Nanobody variants against a Chloroflexota DUF2087 protein

An arginine on one of the target's helices meets both CDR1 and CDR2 of the starting nanobody, next to a pocket lined with aromatic and aliphatic side chains. The target is a DUF2087 domain-containing protein from a Chloroflexota bacterium. All structures and outcomes here are model predictions, not experimental results.

Target sequence: MQRPKGNDVRRASFDGPPDLAPYFRNGRLETIPAKGERRLAVLRHIARLFVEGRDYAEAEVNQMLQRVYGDHATLRRYLVDAGLMRRERNTYRRD

Starting nanobody: EVQLVESGGGLVQPGRSLTLSCAASGFTVFGGVMGWYRQAPGKQRELVAAIDLYATAYADSVKGRFTISRDNAKNSIYLQMNSLRPEDTALYYCALYRDPDADLWDLANAYWGQGTQVTVSS

A model of the two together, with the target as the first chain:
Amino acid sequence: MQRPKGNDVRRASFDGPPDLAPYFRNGRLETIPAKGERRLAVLRHIARLFVEGRDYAEAEVNQMLQRVYGDHATLRRYLVDAGLMRRERNTYRRD
Amino acid sequence: EVQLVESGGGLVQPGRSLTLSCAASGFTVFGGVMGWYRQAPGKQRELVAAIDLYATAYADSVKGRFTISRDNAKNSIYLQMNSLRPEDTALYYCALYRDPDADLWDLANAYWGQGTQVTVSS
Repeated sequence: MQRPKGNDVRRASFDGPPDLAPYFRNGRLETIPAKGERRLAVLRHIARLFVEGRDYAEAEVNQMLQRVYGDHATLRRYLVDAGLMRRERNTYRRD
Repeated sequence: EVQLVESGGGLVQPGRSLTLSCAASGFTVFGGVMGWYRQAPGKQRELVAAIDLYATAYADSVKGRFTISRDNAKNSIYLQMNSLRPEDTALYYCALYRDPDADLWDLANAYWGQGTQVTVSS
């Protein structure tokens, strides 16, 4: 019997709602939906990375989102625009 | 320093459920790859389940019965074990790989907890 190779988690199944699976590959976001309900659903799922009610410095948010998506600045902006995170100066908060 | 503390093991009857917990300190649970391994007497330690960001993986023997999850607020991971069988009897370990590209079978590169015993017997 062959044992699994390294990075098995990244080649395994998506951990989340099945209808969001097409936007993720290897545990990371591959595609942000163009607009509408699907984009919001993806962004809500990503927002769960952040602890509700905790303040994050912008650098912390960038570091966390860099693990998720290559263009983390765009992803951060979308989270704020969708109302999933609130920005005050350099501090971000998931409400 | 990284510390991992497992809890929730015990003696249960076949067909019942248990939830294992692993509290991490000195490292955030989303910062690397975390997993549950088990070792039965006389056997090698084997991967049971792993979690990284939005992906999970399971050993074939536990798919559909076990679920790994992460709670970032408590800096913890869990293993929900349903429909337990006598062959699930083992010492269960929490593991953390700081390198997200780590080989999950290279056990020397993981941080380990002390383990929690699960015994499934009538």

Numbering is sequential along each chain and follows no antibody scheme. All mutations are in the binder.

Round 1. Y54->F alters the CDR2 ring that sits among target F14, F24, G27, H45, I46 and V68 and hydrogen-bonds to the I46 backbone. Predicted binding is improved, and this becomes the current lead. Phenylalanine gives up that bond, keeps the packing and adds target L49, so the hydroxyl may not repay the cost of burying it.

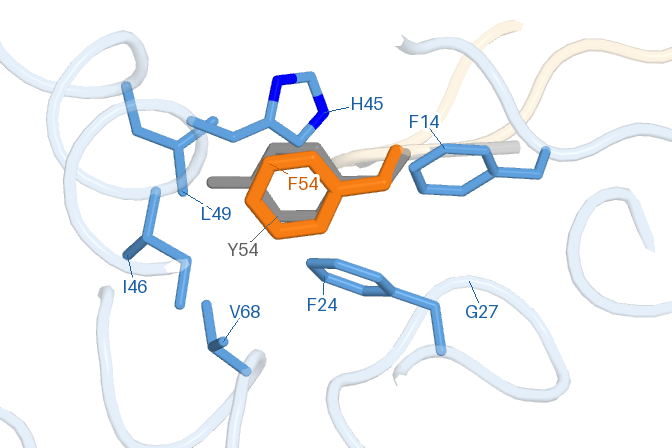
Y54->F, old side chain gray and new orange, among target F14, F24, H45, I46 and L49 in blue. Here and below, any dashes link polar atoms that lie close in one sampled model; a bond that most other predictions lack is treated as absent in the text.

Round 2. G31->L/A57->Y replaces a CDR1 glycine that grazes target R67 and a CDR2 alanine against target V9. The pair is expected to help and is kept. L31 lies against target Q63 and R67, and the binder backbone at 31 and 32 bonds to R67. Y57 finds no stable partner here, which points toward L31, though neither mutation is tested alone.

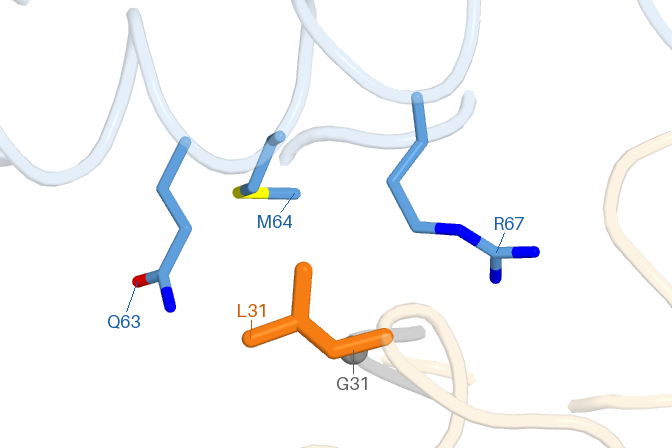
G31->L beside target Q63, M64 and R67.

Round 3. F30->S/L53->Q changes a CDR1 ring resting on target M64 and a CDR2 leucine touching target G27 and R67. Predicted binding is reduced. S30 leaves M64, Q53 bonds to that residue's backbone, and binder L31 and G32 lose their bonds to R67. The new polar contact probably cannot offset these losses.

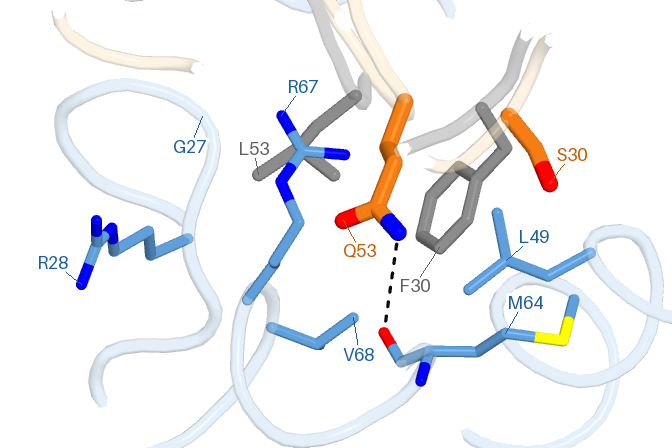
F30->S/L53->Q with target L49, M64 and R67.

Round 4. G32->S adds a side chain where the CDR1 backbone bonds to target R67. Predicted binding is essentially unchanged, so glycine stays. Serine only brushes R67, while binder D52 gains a salt bridge to target R28, perhaps an even trade.

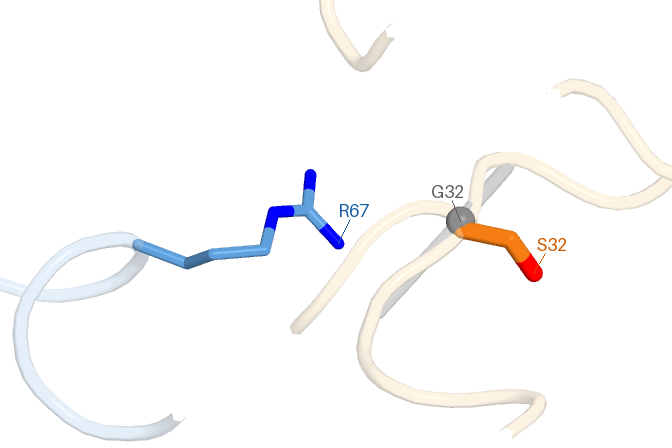
G32->S next to target R67.

Round 5. F30->V shrinks the side chain lying on target M64. The mutation is expected to help and joins the current lead. Valine keeps M64 and the backbone bond to target R67, while binder D52, L53 and N72 gain contacts with target R28, L49 and R48, respectively. A compact hydrophobic group may let its neighbours settle closer.

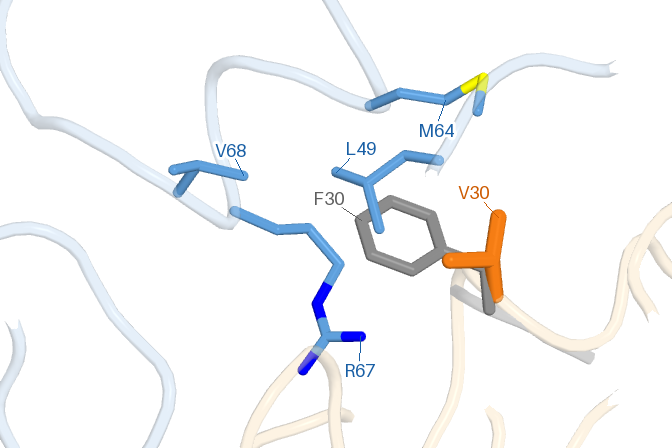
F30->V near target L49, M64, R67 and V68.

Round 6. V30->N puts an amide at the same contact with target M64. This is expected to hurt. Asparagine bonds to the target's L49 backbone but leaves M64, and binder N72 loses its own bond to L49. The position seems to prefer a nonpolar group.

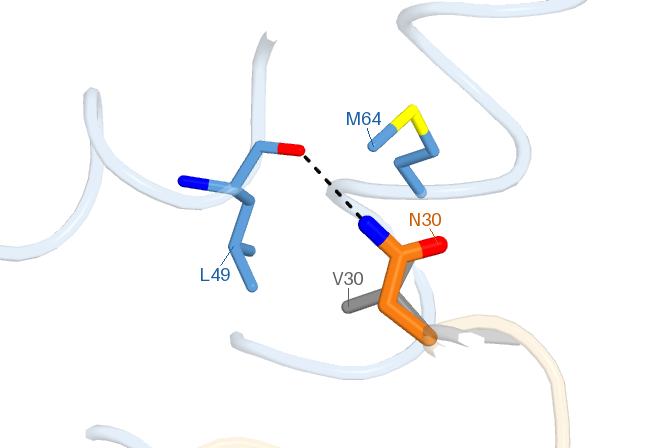
V30->N with target L49 and M64.

Round 7. F54->L/W105->R replaces the pocket ring and a CDR3 tryptophan lying on target R3, G6 and D8. Predicted binding is sharply reduced. L54 no longer reaches target F14, G27 or I46, while R105 keeps G6 and makes a backbone bond to target K5. An underfilled pocket is plausible, although either mutation could contribute.

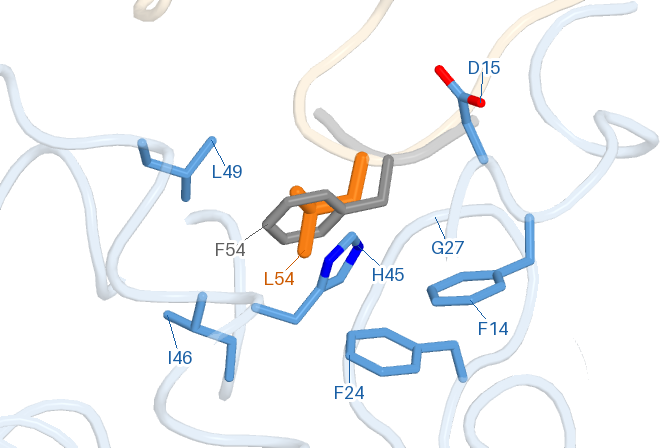
F54->L among target F14, F24, H45 and I46.

Round 8. D52->R/T56->K changes the CDR2 aspartate bridging target R28 and R67, and a threonine alongside target S13 and D15. Predicted binding is about the same, and the current lead stands. R52 loses both bridges, but K56 pairs with target D15 and binder D101 picks up R28. The gains and losses may cancel.

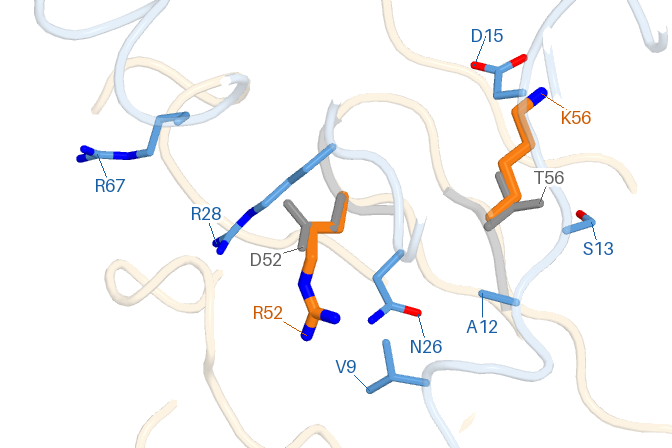
D52->R/T56->K with target S13, D15, R28 and R67.

Round 9. A55->V enlarges a CDR2 residue that touches target N26. Predicted binding is reduced. Valine meets target S13 instead, binder D52 loses target R28, and binder F54 loses target G27. The branched side chain may nudge the loop out of place.

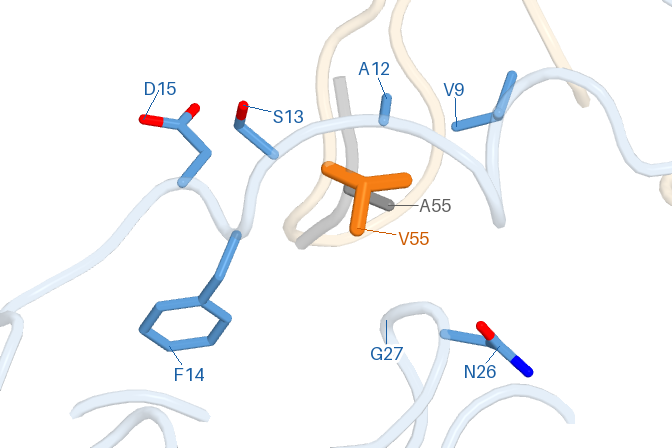
A55->V near target S13, N26 and G27.

Round 10. L53->P/L104->R replaces one leucine against target L49, R67 and V68 and another, in CDR3, against target V9. The pair is expected to hurt badly. The binder shifts, P53 loses R67, R104 has no lasting partner, and the bonds from binder V30 and G32 to R67 disappear. Proline may distort CDR2, but its effect is not isolated.

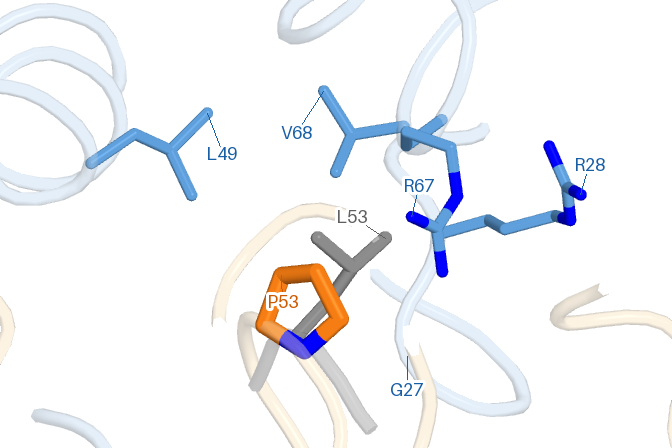
L53->P beside target L49, R67 and V68.

Round 11. Y57->N removes a ring that, in the current lead, covers target D8, V9 and A12. Predicted binding is reduced. Asparagine retains V9 and A12 but not D8, suggesting that the broader tyrosine surface is useful in this pose.

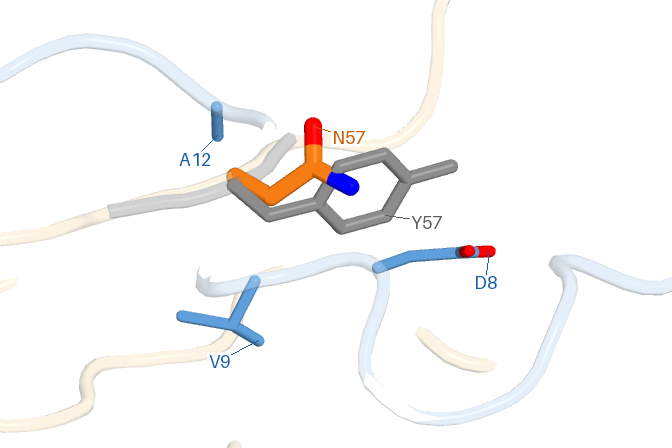
Y57->N with target D8, V9 and A12.

Round 12. L53->F/W105->L exchanges the leucine on target L49, R67 and V68 and the tryptophan on target R3, G6 and D8. A large reduction in predicted binding follows. F53 touches target R28 and R67 but leaves L49 and V68, and L105 keeps only G6. The ring may fit the leucine's niche poorly, though the mutations cannot be separated.

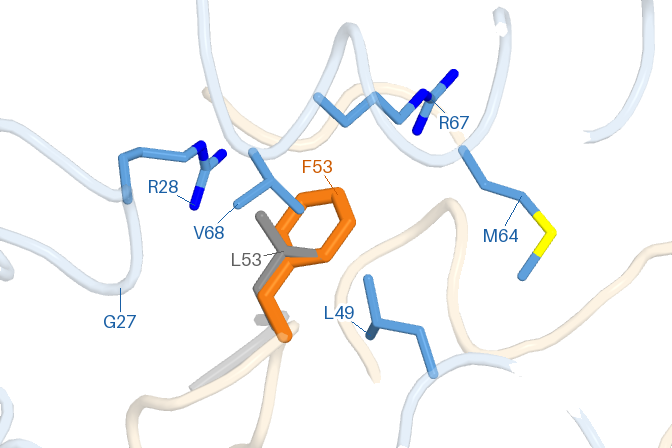
L53->F among target R28, L49, R67 and V68.

Round 13. G32->Q/L53->T alters two neighbours of target R67, one bonded through its backbone and one packed against it. Predicted binding is greatly reduced. T53 hydrogen-bonds to R67 but loses target V68, Q32 hardly reaches R67, and binder V30 loses its bond there. Together the mutations probably loosen the fit around the arginine.

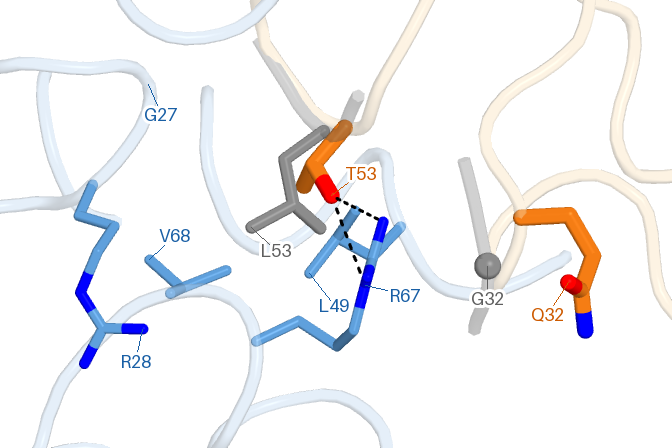
G32->Q/L53->T with target L49, R67 and V68.

Round 14. D52->E/F54->Y lengthens the acid bridging target R28 and R67 and returns a hydroxyl to the pocket ring. This is expected to hurt considerably. E52 keeps both bridges, Y54 trades target I46 for V68, and binder G32 loses its bond to R67. These modest changes do not explain so large a drop.

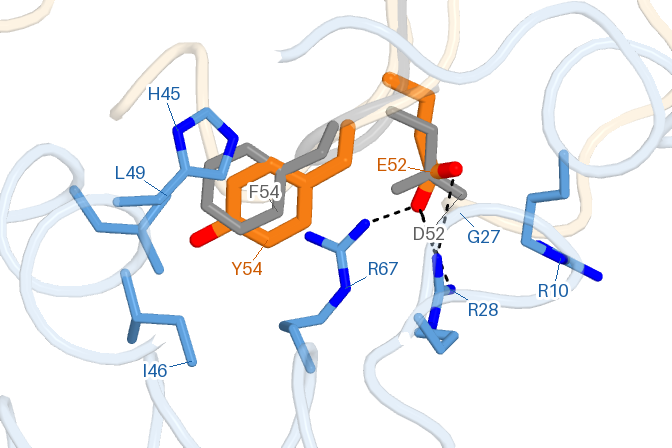
D52->E/F54->Y near target R28, I46 and R67.

Round 15. D52->R/W105->G reverses the charge facing target R28 and R67 and removes the ring on target R3, G6 and D8. Predicted binding barely moves, and the pair is not adopted. R52 bonds to the target's N26 backbone but sits near the like-charged R28, while G105 makes no persistent contact. A bridge from binder D101 to R28 may again compensate.

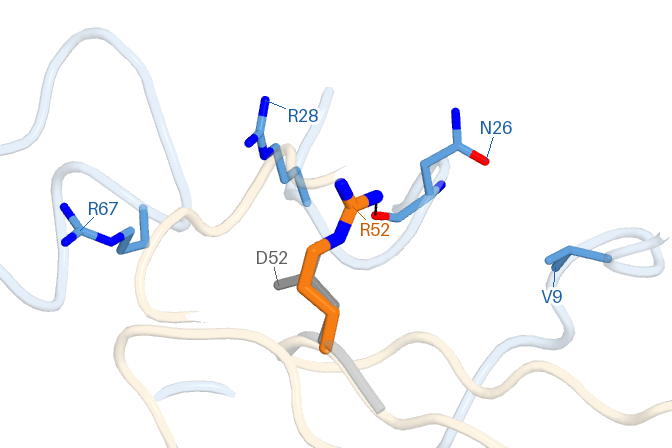
D52->R with target N26, R28 and R67.

Round 16. T56->I/W105->G combines the same tryptophan removal with a change to the threonine that rests on target D15 and pairs with the S13 backbone. Predicted binding is improved, and both mutations enter the current lead. I56 preserves those contacts, G105 stays off the target, and the binder repositions, bringing its Y57 onto target R3. The new pose may account for the gain, which cannot be assigned to either mutation alone.

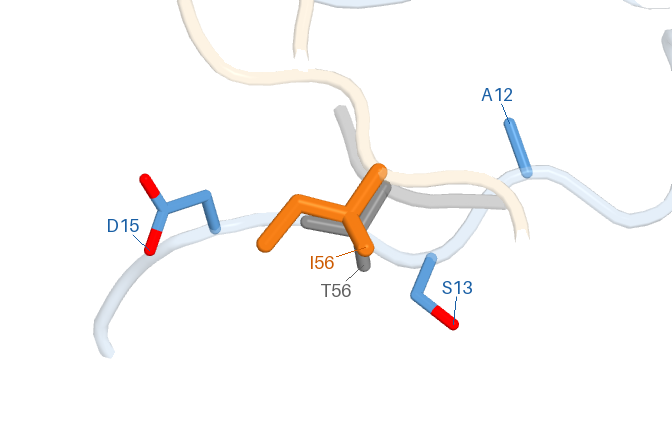
T56->I beside target A12, S13 and D15.

Round 17. F54->Y adds a hydroxyl to the ring among target F14, F24, G27, H45, I46 and L49. Predicted binding is roughly unchanged, so phenylalanine remains. Tyrosine loses I46 but gains a backbone bond to G27. Set against round 1, this suggests that the hydroxyl's cost depends on the surrounding interface.

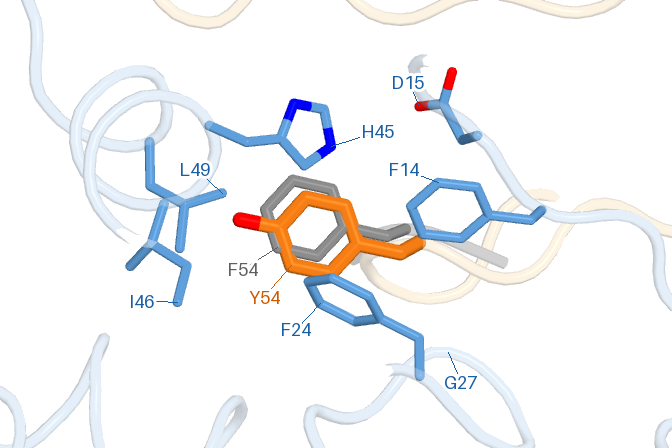
F54->Y among target F14, F24, G27 and I46.

Round 18. F54->L puts a smaller, aliphatic side chain in the same pocket. It is expected to hurt severely. Leucine keeps the backbone bond to target D15 but loses target F14 and I46, as in round 7. With no accompanying mutation, this supports the inference that filling the pocket takes a ring.

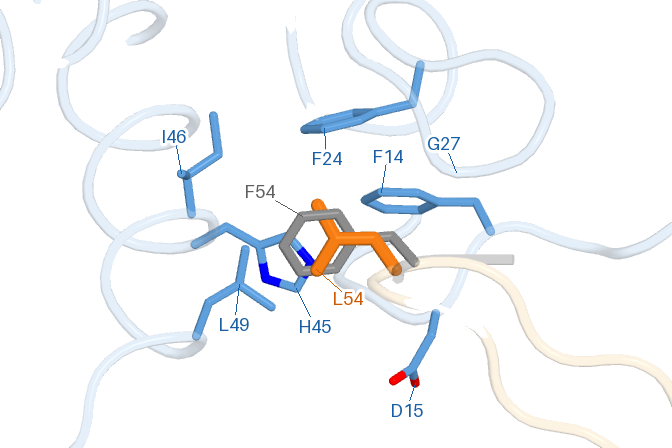
F54->L with target F14, D15, F24 and I46.

The best design is the one from round 16, carrying F30->V/G31->L/Y54->F/T56->I/A57->Y/W105->G. Its predicted binding is greatly improved over the start, and its interface is modelled with confidence.

Final sequence: EVQLVESGGGLVQPGRSLTLSCAASGFTVVLGVMGWYRQAPGKQRELVAAIDLFAIYYADSVKGRFTISRDNAKNSIYLQMNSLRPEDTALYYCALYRDPDADLGDLANAYWGQGTQVTVSS

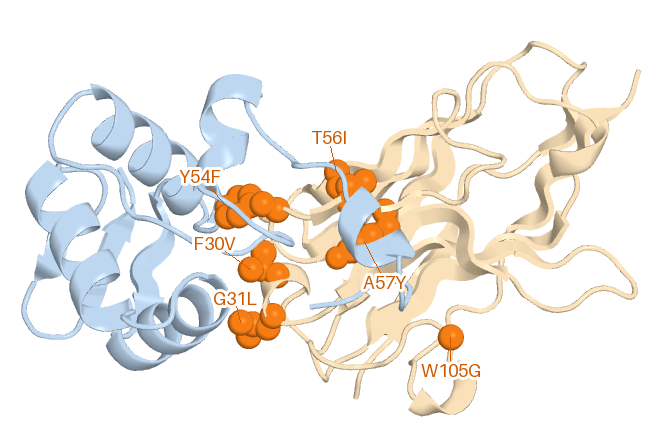
The final complex, target pale blue and binder pale orange, with side chains that differ from the start as orange spheres.

The predictions favor an interface centred on CDR2, with an aromatic ring at binder position 54 in the pocket around target F14, F24 and I46. Phenylalanine matches or beats tyrosine there. Leucine at 53 covers target L49, R67 and V68, and every replacement fares worse, though always alongside another mutation. Alanine suits 55, tyrosine suits 57, and the backbone at 56, an isoleucine in the best design, pairs with target S13.

Around target M64 and R67, the predictions favor a compact hydrophobic residue at binder position 30, leucine at 31 and backbone hydrogen bonds to the arginine. The salt bridges of binder D52 appear replaceable, and the tryptophan at 105 dispensable. The changes to avoid are leucine at 54, polar residues at 30, valine at 55, asparagine at 57, glutamate at 52 combined with tyrosine at 54, and probably proline, aromatic or polar residues at 53.